# Antibody swaps against an OB-fold protein

The target is an OB-fold nucleic acid binding domain-containing protein from unclassified Bdellovibrionales.

Target sequence (its residues carry no prefix): MKASKLNVVTGILSPISWNTNNEVVEYSVYTDKDEDILLKGKNLDSNFRFFKNQKVKVSGNFLSSSSDLRVFQASRIEKSDDTV

Starting Fv (heavy chain H: and light chain L:, each numbered sequentially): VH: QVQLVQSGAEVKKPGSSVKVSCKASGGTSSTYRISWVRQAPGQGLEWMGWIYASVGITNYAQKFQGRVIITADESSNTAYMELNSLKSEDTAVYYCAKGLYIRDGNISYLAGRQIAIWGQGTMVTVSS VL: DIVLTQTPLSLPVSLGDQASISCRSSQSLLDSNGFTRLHWYLQKPGQSPKLLIYKVSNRFSGVPDRFSGSGSGTDFTLKISRVEAEDLGVYFCSQDLYFYLETFGAGTKLELK

Predicted complex (target, then binder):
């Protein structure tokens, strides 16, 4: 069996949307190419809160893009090493 | 080249609302993120909020939370800023602005997410 | 909030002078990608602001090389090696370290003596 390869995006995990209780509901990865990539992955919300404003490596897949903001379906998130 | 063109000047009474439009035109009409910044006469610049037009995600500066509504109409490449419950201290020039980013791999990354392109400004005067 | 403090608030010059404008941040503007997110704008009378310098020291397209930026951490400087009449106006520093907290300095007016 061939396993699907995941894409990896690396950057700063940034809050970009809040609800009326000032809780973060949307995150992006801000890359070293000055790009914001919107993250989806509600099953990872606690991981997103934990890594807020830290440099992360996110594994997953790009969703089909019809907008100026690329969307990434996250499967896994981990802290990135600073050796970039 | 990309330009941001804003609606015309407005005179408003205290307690009313204003809605300023900002149309992106020229070049490759990319509306990545539109920011709104105001400037009271003789004063500095004050960030109000932004919208990612393509996904409708907004953020507002705490000072304006509850009074400002930023929206976008992607079909017309137009963003809007509505400020409610106007007071005399809301008299200002209102700017829309954006960074330069071209998704198709263009080299415009040099400008990045920082604001680089500004609209011409819309004077809103609040007086009785 | 990240506060940017500019000095001086007014800078009288003669044409041909060197000018130096300071911006101090209440906290470091260095992000984990290695960007220091401090930018400079010029607003000429009756005009919208224009980007001059981004990420401390990078000149925006079309900006003359007499403009230079420097600094690190919390202390930043904009220099103009030889002031020309077209350089007169108000200079603002700005920061966008976090998406939800964009701020500007109060401005420095560059004006003739």
């Amino acid at each position: 069996m061939k396993a699907s390869k995941l894409n990896v995006v690396t950057g700063i995990l940034s809050p970009i949307s809040w609800n009326t209780n000032n809780e973060v509901v949307e995150y992006s990865v801000y890359t070293d190419k000055d790009e914001d990539i919107l993250l989806k992955g509600k099953n990872l919300d606690s991981n997103f809160r934990f890594f807020k404003n830290q440099k992360v490596k996110v594994s997953g897949n790009f969703l089909s893009s019809s907008s100026d903001l690329r969307v990434f379906q996250a499967s896994r998130i981990e802290k990135s090493d600073d050796t970039v | 080249q990309v330009q941001l063109v804003q609606s015309g000047a407005e005179v408003k009474k205290p307690g009313s609302s204003v809605k300023v439009s900002c149309k992106a035109s020229g070049g490759t009409s990319s509306t990545y993120r539109i920011s709104w910044v105001r400037q009271a006469p003789g004063q500095g610049l004050e960030w109000m909020g932004w919208i990612y037009a393509s996904v409708g995600i907004t953020n507002y500066a705490q000072k304006f939370q509850g009074r400002v509504i930023i929206t976008a109409d992607e079909s017309s490449n137009t963003a809007y800023m509505e400020l409610n419950s106007l007071k005399s201290e809301d008299t200002a020039v209102y700017y829309c602005a954006k960074g330069l980013y071209i998704r198709d791999g263009n080299i415009s990354y040099l400008a990045g997410r920082q604001i680089a392109i500004w609209g011409q400004g819309t004077m809103v005067t609040v007086s009785s | 909030d990240i506060v940017l403090t500019q000095t001086p608030l007014s800078l009288p010059v003669s044409l041909g002078d060197q000018a130096s404008i300071s911006c101090r941040s209440s906290q470091s503007l260095l992000d984990s990608n290695g960007f220091t997110r401090l930018h400079w704008y010029l607003q000429k009378p009756g005009q919208s602001p224009k980007l001059l310098i981004y990420k401390v020291s990078n000149r925006f397209s079309g900006v003359p090389d007499r403009f230079s930026g420097s600094g690190s951490g919390t202390d930043f400087t904009l220099k103009i090696s030889r002031v020309e009449a077209e350089d007169l106006g108000v200079y603002f520093c700005s920061q966008d370290l976090y998406f939800y907290l964009e701020t500007f300095g109060a401005g420095t007016k560059l004006e003739l003596k």

All structures and binding outcomes here are computed predictions, and none comes from an experiment.

## The CDR3 loops and CDR-H1

Step 1 makes two swaps in the starting design: H:Y101→N in CDR-H3, where the tyrosine rests against the target's E35, and L:L101→R in CDR-L3, where the leucine has no lasting contact. Together they are expected to help, and the pair becomes the working design. H:N101 hydrogen-bonds to the backbone of K33, while L:R101 stays clear of the target. Elsewhere, H:R113 gains a hydrogen bond to S14 and the H:T58 backbone gains one to S17, though H:N59 loses its bond to I16 and some light-chain packing disappears. A small amide may suit this acidic stretch, but this step alone cannot divide the credit.

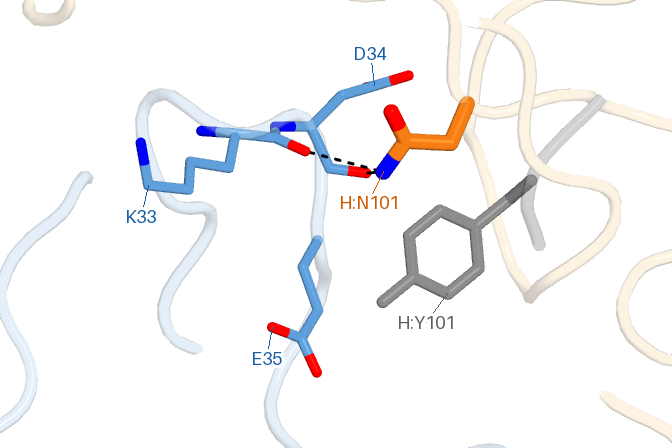
H:Y101→N near K33, D34 and E35, with the old binder overlaid on the new pose, the old side chain gray, the new one orange and target residues blue. Here and below, any dashes link polar atoms that lie close in one sampled model; the text follows the consensus of the predictions, so the two can differ.

Step 2 tries L:Y100→P in CDR-L3, where the tyrosine lies against P15 and W18. This is expected to hurt. Proline keeps W18 but loses P15, and L:F99 leaves I16. H:Y52 and H:S54 lose their hydrogen bonds to D36 and S67, despite new contacts from H:I57 and H:R103. Proline probably covers too little of this nonpolar patch and may reshape the loop, so the tyrosine stays.

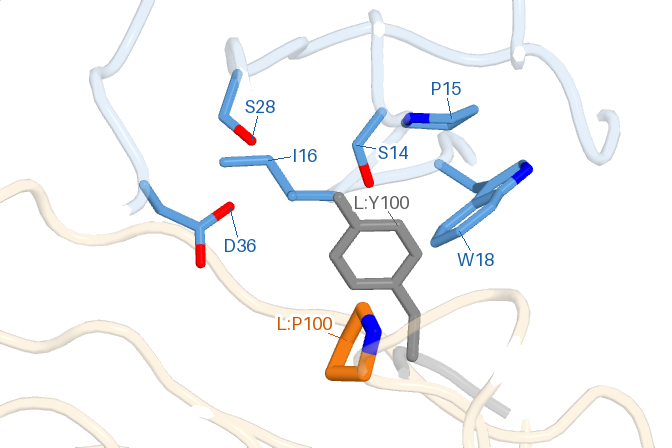
L:Y100→P with target residues including P15, I16 and W18.

In step 3, H:Y32→P replaces a CDR-H1 tyrosine that only grazes D68. The swap is expected to make little difference and is not kept. Proline grazes D68 too, although the pose shifts and H:S54 loses its bond to S67. The aromatic ring seems to contribute little here.

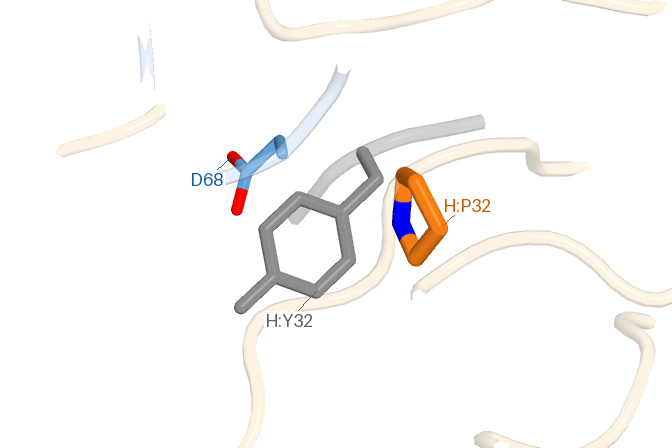
H:Y32→P beside the target's D68.

## CDR-H3 and CDR-H2

Step 4 is H:R113→Y. This CDR-H3 arginine hydrogen-bonds to S14, leans on Y30 and forms a salt bridge with D36. The swap is expected to hurt badly, and the arginine stays. The variant has no reliable pose from which to read new contacts. Tyrosine can pack and donate a hydrogen bond, but it offers D36 no positive charge, which is a likely cause.

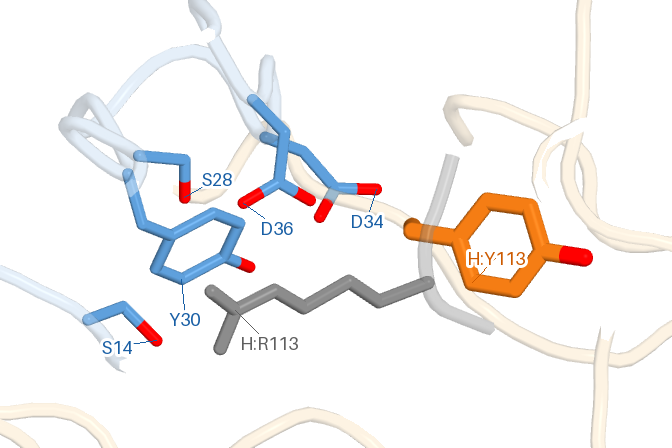
H:R113→Y, overlaid on the working design's pose, near S14, Y30 and D36.

Step 5, H:N101→E, changes the asparagine that bonds to the K33 backbone. It is expected to hurt a great deal and is dropped. No convincing complex emerges. Glutamate would bring a negative charge close to D34 and E35, and unlike asparagine its side chain cannot ordinarily donate a hydrogen bond.

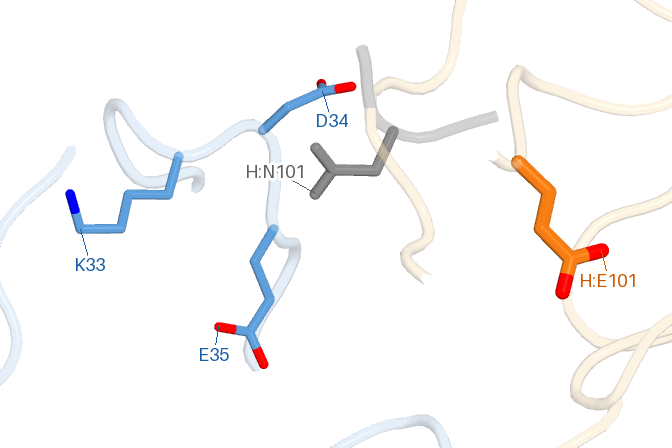
H:N101→E, overlaid on the working design's pose, near K33, D34 and E35.

Step 6 moves to CDR-H2 with H:I57→Q, at an isoleucine nestled against I16, E26 and L38. Expected to hurt severely, this swap is also set aside. The binder's placement becomes uncertain. A flexible polar amide is probably a poor substitute for a branched hydrocarbon beside I16 and L38.

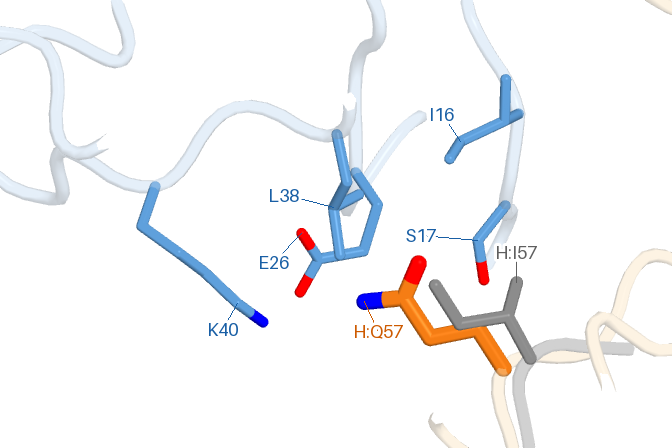
H:I57→Q with target residues including I16, E26 and L38.

Step 7 tests H:R113→I, at the arginine that engages S14, Y30 and D36. Isoleucine is expected to hurt heavily, leaving the working design unchanged. Again there is no trustworthy pose. With both an aromatic and an aliphatic replacement faring poorly, the site appears to need arginine's charge and hydrogen-bonding reach more than simple bulk.

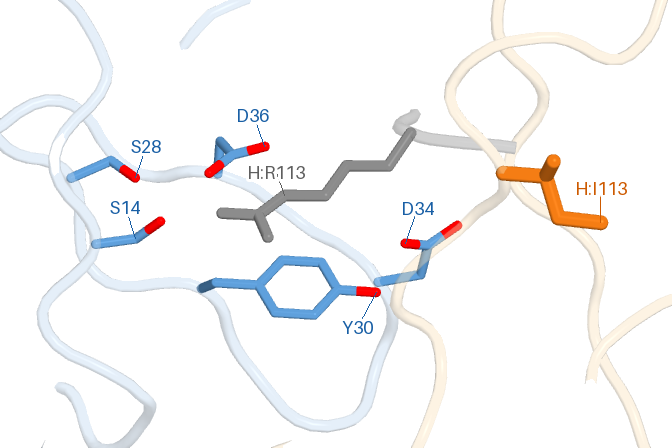
H:R113→I, overlaid on the working design's pose, near S14, Y30 and D36.

In step 8, H:N101→Y restores the original tyrosine in place of the asparagine bonded to the K33 backbone, while L:R101 remains. The reversal is expected to hurt greatly, so the asparagine is retained. This variant has no dependable pose. It does separate the swaps of step 1: L:R101 cannot deliver the predicted gain without H:N101. Taken with the glutamate result, it suggests that heavy position 101 favors a small, neutral hydrogen-bonding group.

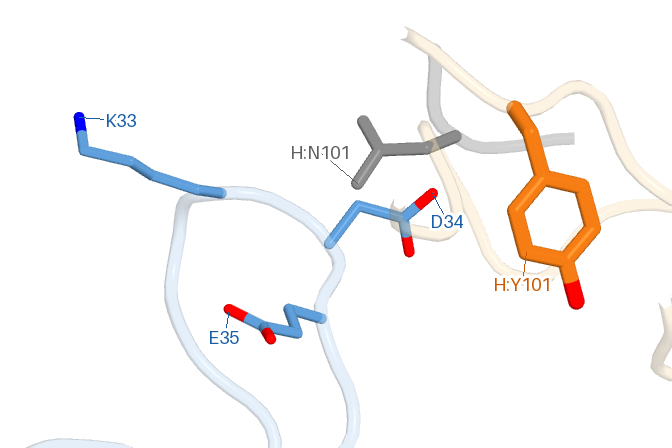
H:N101→Y, overlaid on the working design's pose, near K33, D34 and E35.

## CDR-H2 and the light-chain loops

Step 9 pairs H:S54→G in CDR-H2 with L:S32→M in CDR-L1. The heavy-chain serine hydrogen-bonds to S67, and the light-chain serine sits against the target's I12 and K55. The pair is expected to leave binding about the same and is not carried forward. Glycine merely brushes S67, while methionine has the same partners as the serine it replaces. Both swaps may be neutral, or a loss at one site may offset a gain at the other.

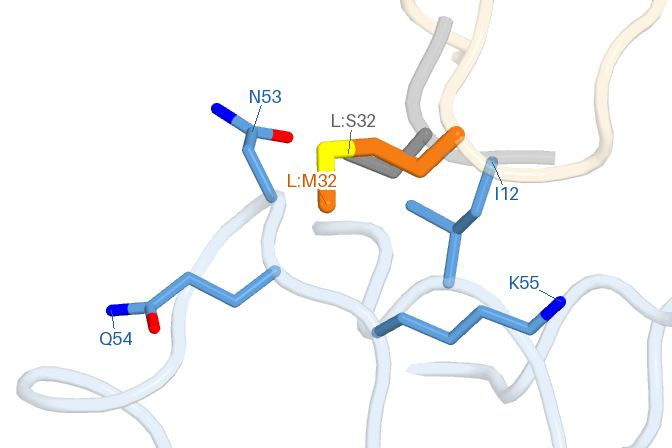
L:S32→M near the target's I12, N53, Q54 and K55.

Step 10 is L:N33→D in CDR-L1. The asparagine contacts I12 and D32 and hydrogen-bonds to the backbone of Y30. Aspartate is expected to hurt sharply and is discarded. The complex cannot be modelled with confidence. The two side chains are nearly the same shape, so the likely cause is chemical: aspartate removes a hydrogen-bond donor and puts a negative charge next to D32.

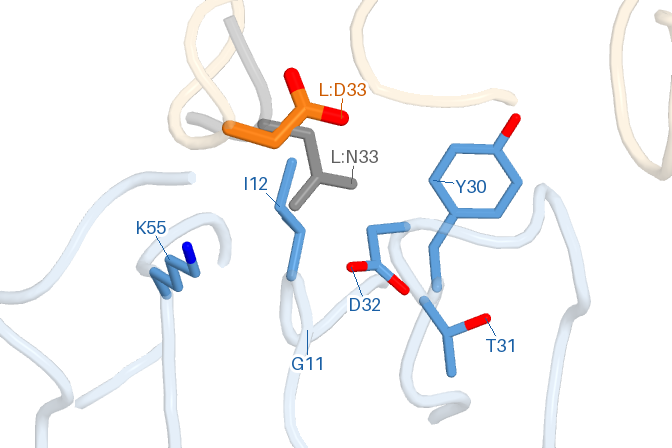
L:N33→D with target residues including I12, Y30, T31 and D32.

Step 11 makes H:T58→R in CDR-H2, where the threonine bonds to S17 through its own backbone. The swap is expected neither to help nor to hurt appreciably, and threonine stays. Arginine makes only a glancing contact with S17, and H:I57 loses touch with E26. The side chain probably matters little at a position that engages through its main chain.

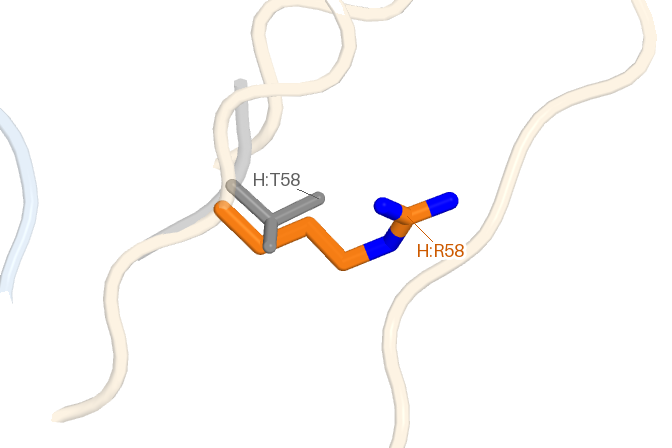
H:T58→R, with no target residue near enough to be drawn.

Step 12, L:F99→K, replaces a CDR-L3 phenylalanine that rests on I16. Lysine is expected to hurt and is not adopted. Its pose is too uncertain to interpret, but a charged amine is plausibly a poorer neighbor for isoleucine than an aromatic ring.

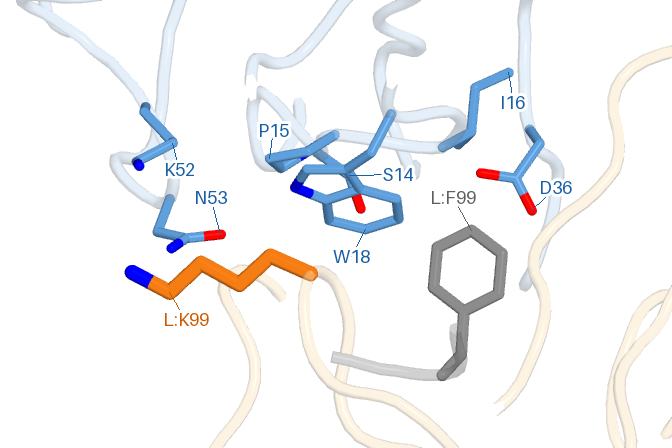
L:F99→K, overlaid on the working design's pose, near S14, P15, I16 and W18.

## CDR-L1 and the edges of the interface

Step 13 tries L:R37→H in CDR-L1, where the arginine hydrogen-bonds to Y30. Histidine is expected to help, and it joins the working design. Its ring packs against Y30, and L:F35 regains contact with the same tyrosine. Meanwhile H:Y52 loses its bond to D36, H:I57 leaves I16 and L:S32 leaves I12. A compact ring may fit around Y30 better than a long charged chain, although the contacts alone do not show why the gains outweigh the losses.

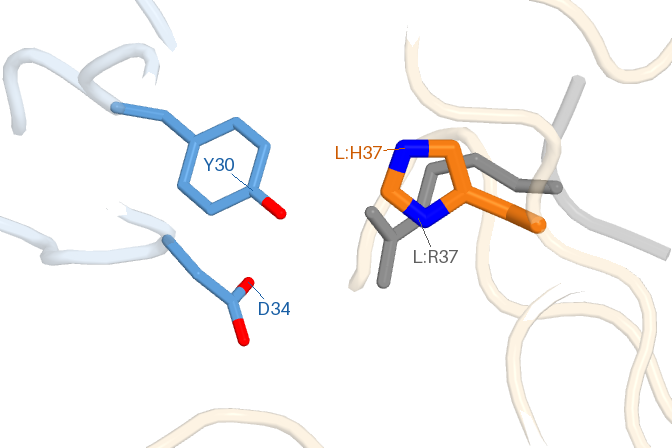
L:R37→H beside the target's Y30 and D34.

Step 14 is L:S32→L, at a serine that now makes a backbone hydrogen bond to the target's K55. This swap is expected to help and is carried forward. Leucine settles against I12 and Q54, probably covering nonpolar surface that serine leaves exposed. Methionine brought no evident gain here, so leucine's branched shape may matter, but methionine was tested with a second swap and before L:H37 was present.

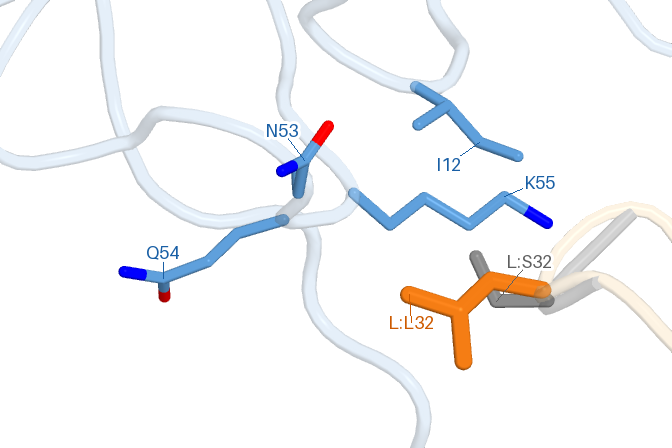
L:S32→L near the target's I12, N53, Q54 and K55.

Step 15 combines H:T31→S in CDR-H1 with L:Y98→L in CDR-L3. Neither original residue holds a lasting contact with the target. The combination is expected to have essentially no effect and is left out. H:S31 just reaches D68 and L:L98 still makes no stable contact, consistent with both positions lying outside the core of the interface.

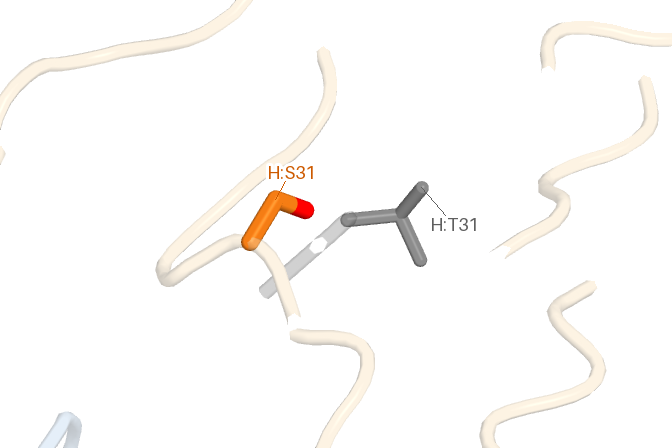
H:T31→S, with no target residue near enough to be drawn.

## The complex and what the target wants

The best design is the one from step 14, carrying H:Y101→N, L:L101→R, L:R37→H and L:S32→L. It is predicted to bind far better than the starting design, with a confidently modelled interface.

Final sequence: VH: QVQLVQSGAEVKKPGSSVKVSCKASGGTSSTYRISWVRQAPGQGLEWMGWIYASVGITNYAQKFQGRVIITADESSNTAYMELNSLKSEDTAVYYCAKGLNIRDGNISYLAGRQIAIWGQGTMVTVSS VL: DIVLTQTPLSLPVSLGDQASISCRSSQSLLDLNGFTHLHWYLQKPGQSPKLLIYKVSNRFSGVPDRFSGSGSGTDFTLKISRVEAEDLGVYFCSQDLYFYRETFGAGTKLELK

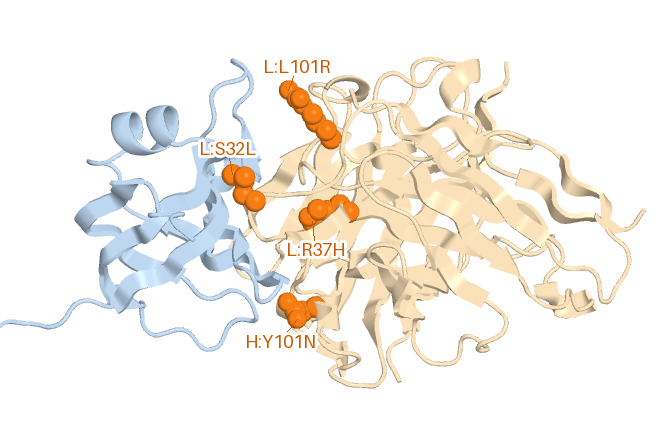
The whole final complex, with the target pale blue, the binder pale orange and the side chains that differ from the start as orange spheres.

The predictions favor specific polar partners around the target's acidic stretch from D32 to D36. H:R113 pairs with D36 while reaching S14 and Y30, L:K55 pairs with D34, and L:N33 bonds to the backbone of Y30 and T31. Asparagine is also preferred at heavy position 101, although its bond to K33 is not seen in the final model.

Around these, the predictions favor nonpolar and ring-shaped side chains: L:H37 and L:F35 on Y30, L:L32 on I12, H:I57 on L38, and L:Y100 across P15 and W18. Phenylalanine is preferred to lysine at light position 99, even without a lasting contact in the final model.

The swaps to avoid, by these predictions, are those that add negative charge beside the acidic stretch, remove the arginine facing D36, put a bulky ring at heavy position 101, make H:I57 or L:F99 polar, or replace L:Y100 with proline. The swaps tried in CDR-H1 and at H:T58 appear tolerated but offer no predicted gain.